# Minibinder mutants against an Immunity protein 45 domain-containing protein

Target, an Immunity protein 45 domain-containing protein from Pseudomonadota (possibly a single domain of it): MNNAMKLVNYPSKALVHGTVLRLPGQWPYEELVDFMVFDMPGGDRSNGLMVSSGHKAGLILVLLPQDSELKEVRGLSTQWVIDNWEKWIYPECNINDVHVIGSYIATPIE

Starting binder, 83 residues: NSEAIKKRALRVLLSDALQVLRDAKNGEISEEQTKKKFRKLVERAKEIGASEEFVKKLQEIPDKHAGNPDVMRKLVLQLLRER

The two are predicted to dock like this:
């Protein structure tokens, strides 16, 4: 049943665009909320996290500073995200409760 | 239809407010710059057609809590909860 791995144990150095982080949320988000790593072309910050589940899906959570970028790939440095979670991303959730979703759950055909 | 557009625009505005406060917390902008950006957000809320109550609450956040971006963030999240 575990298609997710704790972010703090995630083996890749990068969280690439489209990667989903699933975590316990607080108001205004649902009790379980997803943030997706996304590309913001044309700005001075190339990467961010957007809310990708629930009633607030589609809202940008945060655009992250250039230090967060892993330049070898298009994405975020995993270690930077872990180290800067409280300060930059979502202090209402402990970093140890964040999971990386290993597979996308496809839209039901029916 | 126009109410759905207004509601979406206010949610985007509140997301922008949260970005301002993350930048403030991390020293990317000064307290003075934070207040200036919030004044622009208040103007934008008025242009969108936000209620007088919303505009008052939004304006009070920097007025009462400038220099404390963590408190300001919690108040912005409360406004976003209502939308």
């Amino acid at each position: 049943m575990n298609n997710a791995m704790k972010l703090v144990n995630y083996p890749s150095k990068a969280l690439v665009h489209g990667t989903v982080l699933r975590l316990p949320g607080q108001w205004p988000y649902e009790e379980l909320v997803d943030f997706m790593v996304f590309d913001m072309p044309g700005g001075d910050r190339s990467n961010g996290l957007m809310v990708s589940s629930g009633h607030k899906a589609g809202l940008i959570l945060v655009l992250l500073p250039q230090d967060s970028e892993l330049k070898e790939v298009r994405g975020l440095s995993t270690q930077w995200v872990i180290d800067n979670w409280e300060k930059w991303i979502y202090p209402e959730c402990n970093i140890n409760d964040v999971h990386v979703i290993g597979s996308y759950i496809a839209t039901p055909i029916e | 239809n126009s109410e759905a557009i207004k509601k979406r625009a206010l949610r985007v505005l509140l997301s922008d407010a949260l970005q301002v406060l993350r930048d403030a917390k991390n020293g990317e902008i000064s307290e003075e710059q934070t207040k200036k950006k919030f004044r622009k957000l208040v103007e934008r809320a008025k242009e969108i057609g936000a209620s007088e109550e919303f505009v008052k609450k939004l304006q009070e956040i920097p007025d009462k809590h400038a220099g404390n971006p963590d408190v300001m963030r919690k108040l912005v999240l409360q406004l976003l909860r209502e939308r």

The site consists mostly of target loops. Binder helix 1 runs along the hydrophobic target stretch from Leu59 to Leu63 and reaches target Arg45, Lys87 and Trp88. Binder helix 4 meets target Trp27, Pro28, Lys56, Pro91 and Glu92.

All structures here are predicted, and every binding outcome is computed from them rather than measured. Each mutant is compared with the parent sequence, meaning the best design up to that point.

## 1. Arg11→Val/Arg22→Glu/Lys25→Met

With these helix 1 mutations, predicted binding is weaker. The binder shifts pose, and its Val11 lies against target Ile60 and Leu63 instead of Leu59. Binder Arg22 hydrogen-bonds to the backbone of target Leu61, Trp88 and Ile89, whereas Glu22 only grazes Trp88. Met25 gives up the lysine's contact with target Lys87. Any of these changes could contribute.

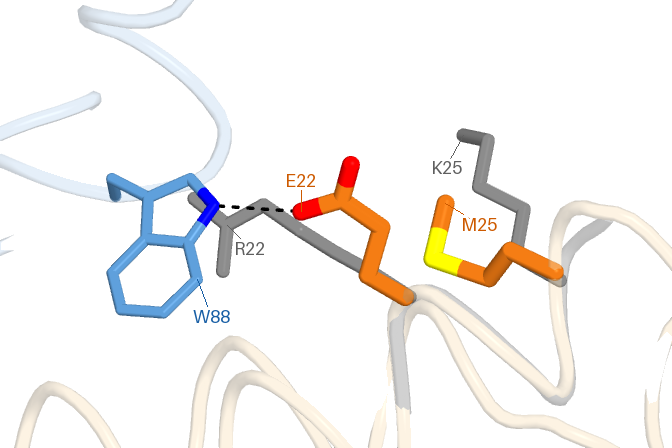
Arg22→Glu/Lys25→Met near target Trp88, with the old binder laid onto the new pose, old side chains in gray, new ones in orange and target residues in blue. The close-ups each come from a single predicted structure, whose polar contacts are dashed; only those that persist from model to model count as bonds in the text.

## 2. Arg11→Glu/Asp23→Glu/Leu80→Ala

This mutant is predicted to bind far more weakly. It cannot be placed reliably, so its contacts are unknown. In the parent sequence, Arg11 sits near the like-charged target Lys56, Asp23 forms a salt bridge with target Arg45, and Leu80 rests on target Pro28 and Lys56. Glu11 should suit that lysine, but a longer acid at 23 or lost bulk at 80 may outweigh any benefit.

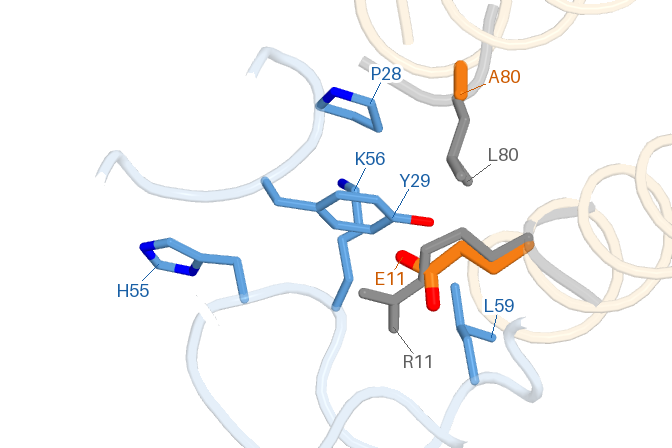
Leu80→Ala/Arg11→Glu laid onto the parent pose, with target Pro28, Tyr29, His55, Lys56 and Leu59.

## 3. Arg81→Trp

Tryptophan at this helix 4 position makes predicted binding much weaker. Binder Arg81 lies against target Trp27 and Pro28, and the mutant has no dependable pose. An aromatic ring could in principle stack on either residue, but the rigid indole may be too bulky for this spot.

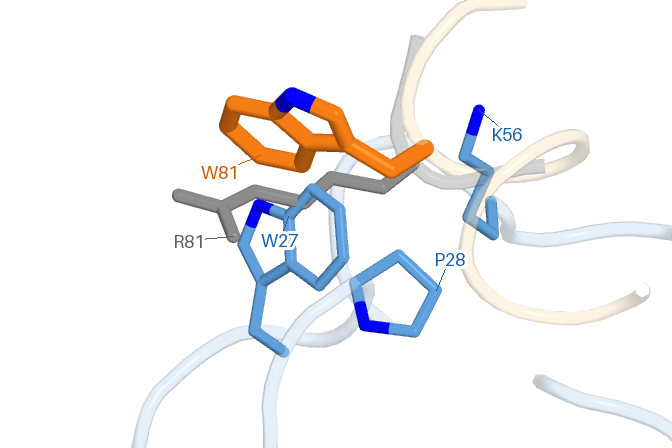
Arg81→Trp beside target Trp27, Pro28 and Lys56.

## 4. Arg22→Asn

Predicted binding is far weaker with asparagine here, and no convincing complex forms. Besides donating hydrogen bonds to the target backbone, binder Arg22 leans on target Val62 and Trp88. A short, polar amide probably offers neither the reach for those bonds nor a nonpolar surface to make up for them.

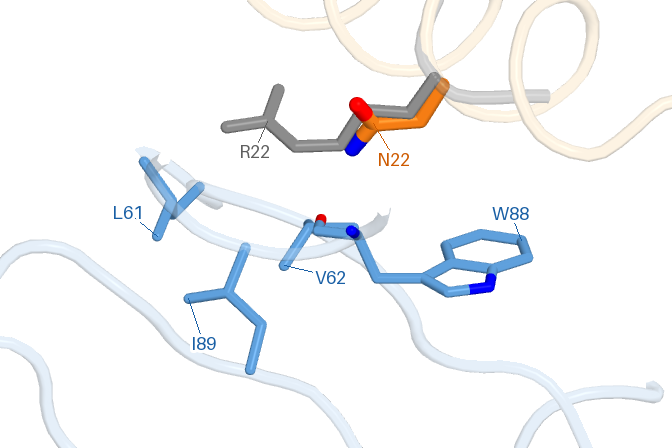
Arg22→Asn laid onto the parent pose, with target Leu61, Val62, Trp88 and Ile89.

## 5. Arg22→Lys/Asp23→Asn/Leu77→Phe

The combination is predicted to bind much more weakly. Its placement is uncertain, so only the old contacts offer clues. Lys22 keeps the charge but lacks arginine's spread of hydrogen-bond donors, Asn23 cannot form the salt bridge with target Arg45, and Phe77 enlarges the side chain facing target Pro28. Their effects cannot be separated.

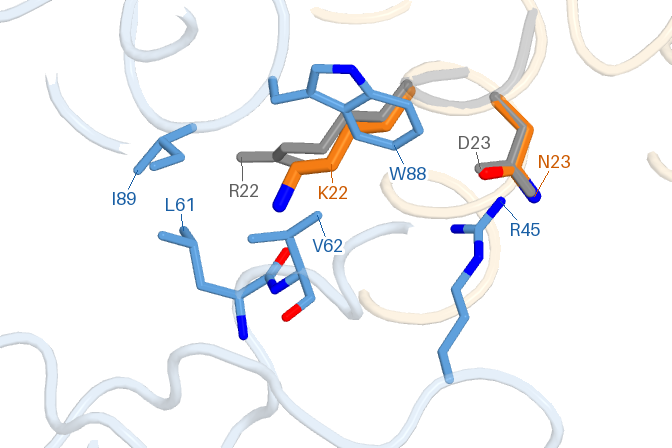
Arg22→Lys/Asp23→Asn laid onto the parent pose, with target Arg45, Leu61, Val62, Trp88 and Ile89.

## 6. Ser15→Met

Methionine in the middle of helix 1 gives weaker predicted binding. Binder Ser15 hydrogen-bonds to the backbone of target Ile60, and Met15 trades that bond for nonpolar contact with target Leu59 and Leu61. On helix 4, binder Leu80 also loses its backbone hydrogen bond to target Lys56. The new packing apparently fails to repay these losses.

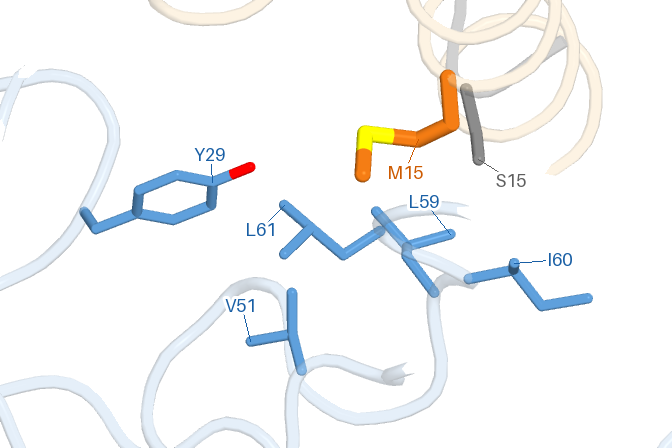
Ser15→Met among target Tyr29, Val51, Leu59, Ile60 and Leu61.

## 7. Leu77→Ile

Predicted binding becomes much weaker with this swap of isomers. Binder Leu77 rests against target Pro28, while the mutant finds no reliable position. Isoleucine branches closer to the backbone, which may spoil the fit or disturb helix 4. Hydrophobicity alone does not seem to be enough here.

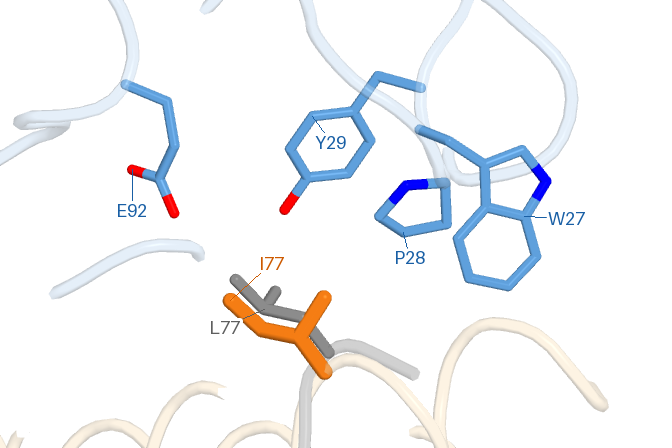
Leu77→Ile near target Trp27, Pro28, Tyr29 and Glu92.

## 8. Ser15→Leu/Arg81→Val/Arg83→Glu

This mutant is predicted to bind far more weakly, and its pose is unresolved. Leu15 removes the hydroxyl that bonds to target Ile60. Val81 puts a β-branched residue, generally a poor helix former, where arginine meets target Trp27 and Pro28. The binder's terminal Arg83 only brushes target Lys56. No single cause can be assigned.

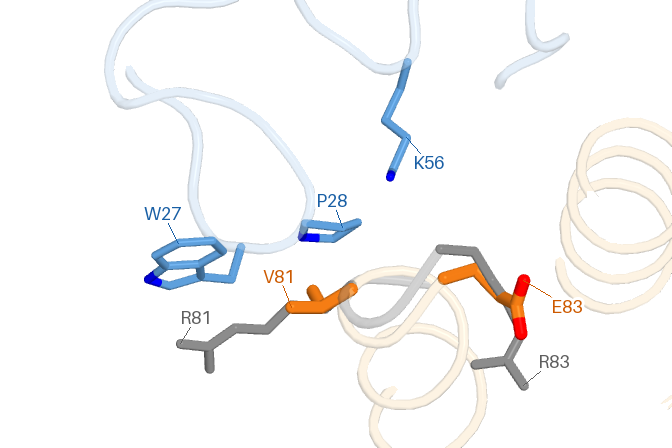
Arg81→Val/Arg83→Glu laid onto the parent pose, with target Trp27, Pro28 and Lys56.

## 9. Asp23→Glu/Leu77→Asn/Arg81→Tyr

Much weaker predicted binding follows, with no trustworthy model of the complex. Glu23 lengthens the partner of target Arg45, Asn77 makes the contact with target Pro28 polar, and Tyr81 brings a ring to the position beside target Trp27. The result agrees with mutants 3 and 7, though it isolates none of the mutations.

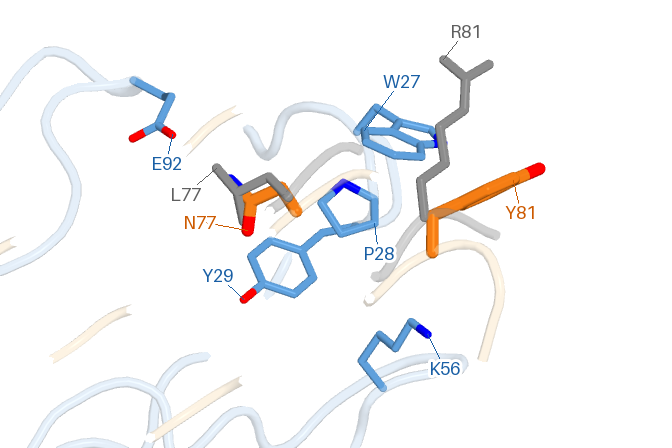
Arg81→Tyr/Leu77→Asn with target Trp27, Pro28, Tyr29, Lys56 and Glu92.

## 10. Arg11→Glu/Leu80→Ala/Arg81→Ala

Here predicted binding is weaker. Binder Glu11 replaces a like-charge pairing with a salt bridge to target Lys56, and binder Arg8 joins it against target Leu59. Helix 4 loosens, however: Ala80 scarcely reaches target Pro28 and loses the bond to Lys56, Ala81 keeps only target Trp27, and Leu77 leaves Pro28. Those losses plausibly outweigh the better charge match.

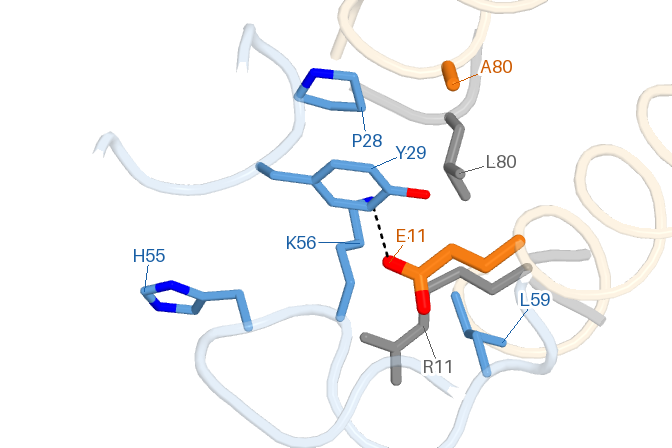
Arg11→Glu/Leu80→Ala with target Pro28, Tyr29, His55, Lys56 and Leu59.

## 11. Arg81→Gly

With glycine at 81, predicted binding is much stronger. Gly81 itself makes little contact with target Trp27 and Pro28, but binder Gln78, one turn earlier, now settles against Trp27. Removing the side chain may let the end of helix 4 sit more comfortably on this loop. The mutant becomes the parent sequence.

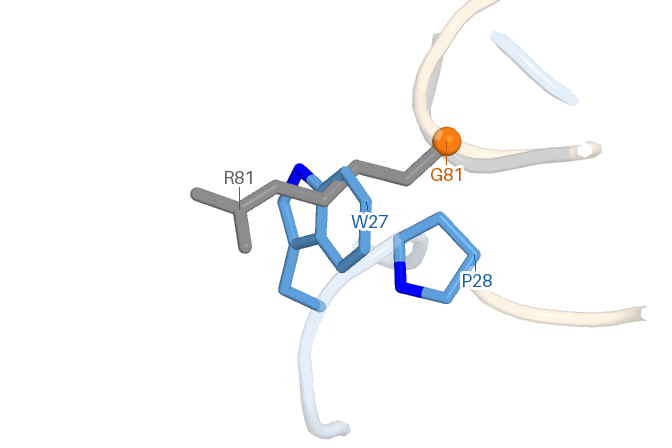
Arg81→Gly beside target Trp27 and Pro28.

## 12. Glu82→Arg

The charge-reversed mutant is predicted to bind more weakly. Both side chains at this helix 4 position only skim target Trp27, so the contacts do not explain the difference. Glu82 stays.

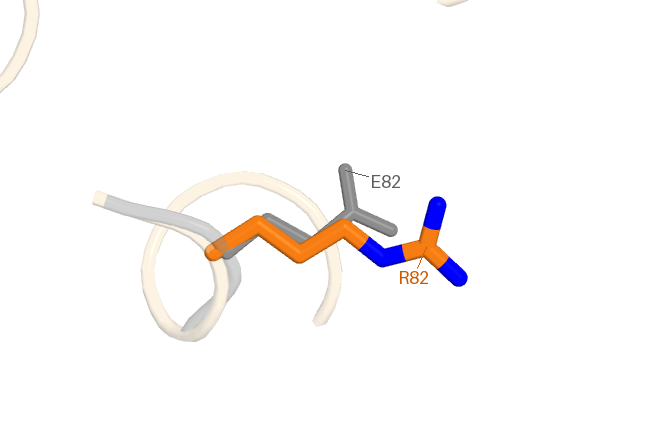
Glu82→Arg, with no target residue close enough to be drawn.

## 13. Asn26→Arg/Ile29→Leu/Gly81→Arg

Predicted binding is far weaker, and the binder has no well-defined placement. Binder Asn26 fits against target Lys87 and Trp88 and hydrogen-bonds to both, an arrangement a long arginine may not reproduce. Ile29, in a binder loop, has no lasting target contact. Arg81 undoes the gain of mutant 11, so the drop cannot be pinned on position 26.

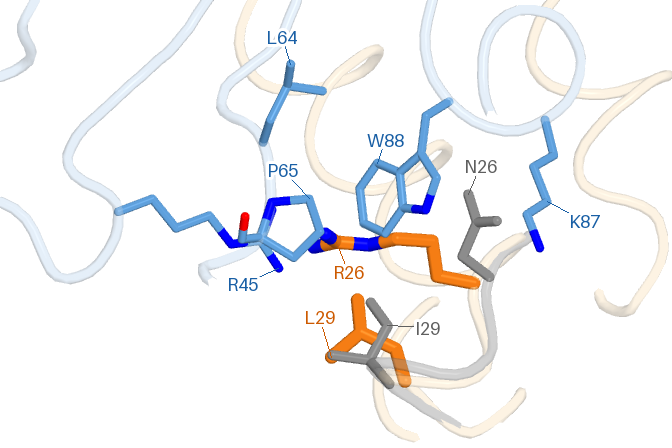
Asn26→Arg/Ile29→Leu laid onto the parent pose, with target Arg45, Leu64, Pro65, Lys87 and Trp88.

## 14. Leu18→Phe

This helix 1 mutant is predicted to bind much more weakly. Binder Leu18 just grazes target Tyr29, and Phe18 just grazes target Leu61. The larger changes lie elsewhere in the binder: Leu80 gains contact with target Tyr29, Gln19 comes off target Val62, and Glu28 loses its salt bridge with target Arg45. The ring may alter how the helices sit on the site.

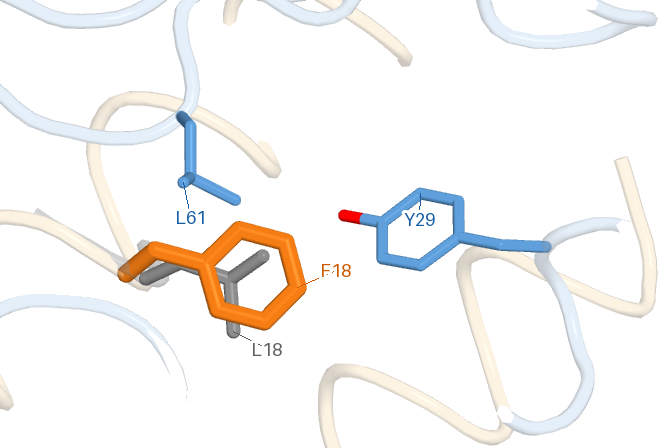
Leu18→Phe near target Tyr29 and Leu61.

## 15. Arg22→Val

The valine mutant is predicted to bind more tightly. Val22 keeps contact with target Trp88 but gives up target Val62 and the hydrogen bonds to the Trp88 and Ile89 backbone. Meanwhile, binder Lys25 gains a bond to the backbone of target Glu86.

Arginine's hydrogen bonds thus appear dispensable in this background. A compact nonpolar group may suit the indole better than the polar asparagine of mutant 4, although that mutant also lacks Gly81. Val22 is carried forward.

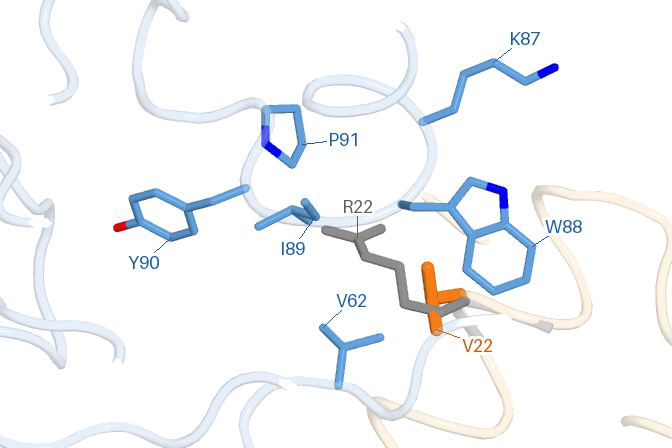
Arg22→Val with target Val62, Lys87, Trp88, Ile89, Tyr90 and Pro91.

## 16. Ser15→Glu/Arg73→Asn/Leu80→Ala

Together these give far weaker predicted binding and no credible pose. Glu15 brings a charge to the hydrophobic stretch where serine bonds to target Ile60. Asn73 removes the arginine that lies on target Pro91 and pairs with target Glu92, while Ala80 trims the side chain covering target Pro28 and Lys56. Each is a plausible contributor.

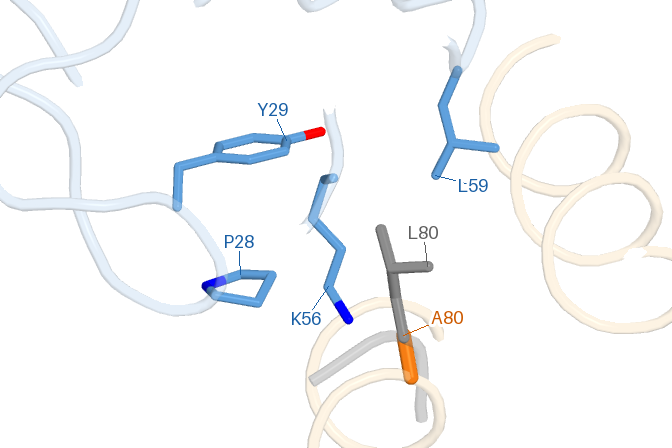
Leu80→Ala laid onto the parent pose, with target Pro28, Tyr29, Lys56 and Leu59.

## 17. Arg11→Asp/Lys36→Glu/Arg83→Leu

Predicted binding is stronger for this combination. Binder Asp11 stays against target Leu59 and adds a salt bridge with target Lys56. Position 36, on binder helix 2, has no consistent target contact before or after, and position 83 remains at the fringe of Lys56. The salt bridge is the most visible explanation, but all three mutations make the binder less positive and none is tested alone. All enter the parent sequence.

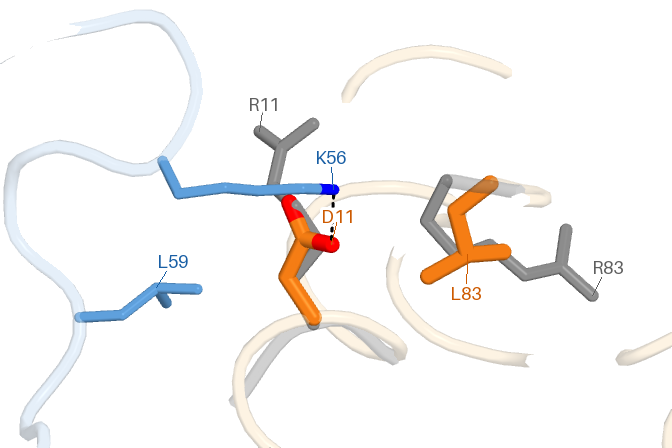
Arg11→Asp/Arg83→Leu with target Lys56 and Leu59.

## 18. Arg8→Met/Asp11→Met/Gln19→Lys

These helix 1 mutations leave predicted binding much weaker. Binder Arg8 bonds to the backbone of target Ala57 and lies on target Leu59, and Met8 does neither. Met11 keeps Leu59 but cannot pair with target Lys56. Lys19 touches target Ile60, abandoning glutamine's packing against target Val62 and Leu63 and its bond to the Leu63 backbone. Binder Lys25 also comes off target Lys87. The combined loss of polar anchors probably matters.

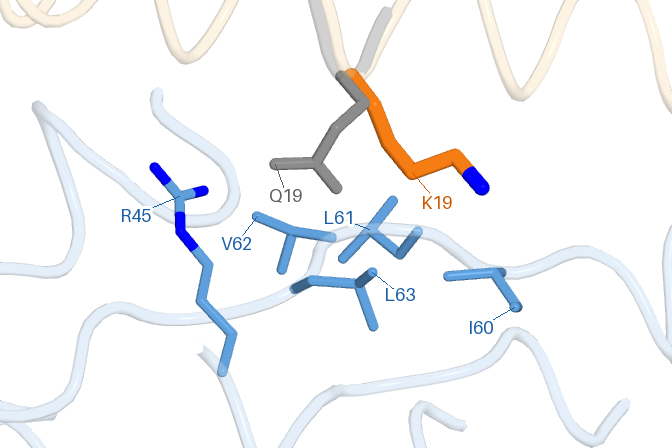
Gln19→Lys with target Arg45, Ile60, Leu61, Val62 and Leu63.

## 19. Ser15→Tyr

Predicted binding is essentially unchanged with tyrosine. In place of serine's bond to target Ile60, binder Tyr15 hydrogen-bonds to target Tyr29 and nestles among target Tyr29, Val51, Leu59 and Leu61. Binder Leu77 loses contact with target Pro28, and gains and losses seem to cancel. Unlike methionine, tyrosine supplies a replacement hydrogen bond, which may be why it is tolerated. Ser15 stays.

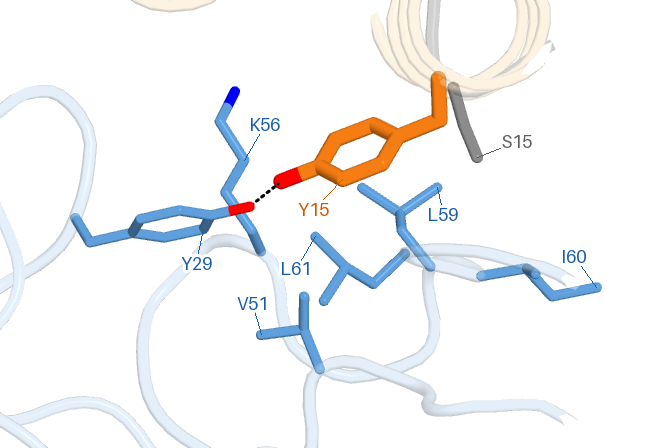
Ser15→Tyr among target Tyr29, Val51, Lys56, Leu59, Ile60 and Leu61.

## The final design

The best design overall is mutant 17: NSEAIKKRALDVLLSDALQVLVDAKNGEISEEQTKEKFRKLVERAKEIGASEEFVKKLQEIPDKHAGNPDVMRKLVLQLLGEL

It carries Arg11→Asp/Arg22→Val/Lys36→Glu/Arg81→Gly/Arg83→Leu. It is predicted to bind much more tightly than the starting binder, and its interface is modelled with confidence.

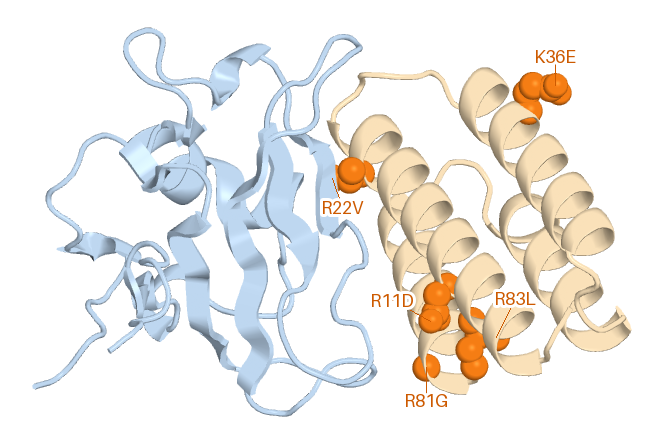
The whole final complex, with the target in pale blue, the binder in pale orange and side chains that differ from the start as orange spheres.

## What this target wants from a binder

Along binder helix 1, the predictions favor side chains that hydrogen-bond to exposed target backbone: Arg8 to Ala57, Ser15 to Ile60, Gln19 to Leu63, Lys25 to Glu86 and Asn26 to Lys87. They also favor a compact nonpolar valine at 22 against target Trp88, and acids opposite the target's basic residues, with Asp11 facing Lys56 and Asp23 and Glu28 facing Arg45. Of these positions, only 15 and 22 are mutated singly, so the other preferences are less certain.

On binder helix 4, the favored arrangement has Arg73 paired with target Glu92, leucines at 77 and 80 against target Pro28, and glycine at 81, with Gln78 resting on target Trp27.

The predictions argue against tryptophan at binder position 81, phenylalanine at 18, isoleucine at 77, asparagine at 22, methionine at 15 and arginine at 82. Added bulk at 15 or 18 comes with lost contacts elsewhere, so a mutation is best judged by how both helices sit on the target afterward.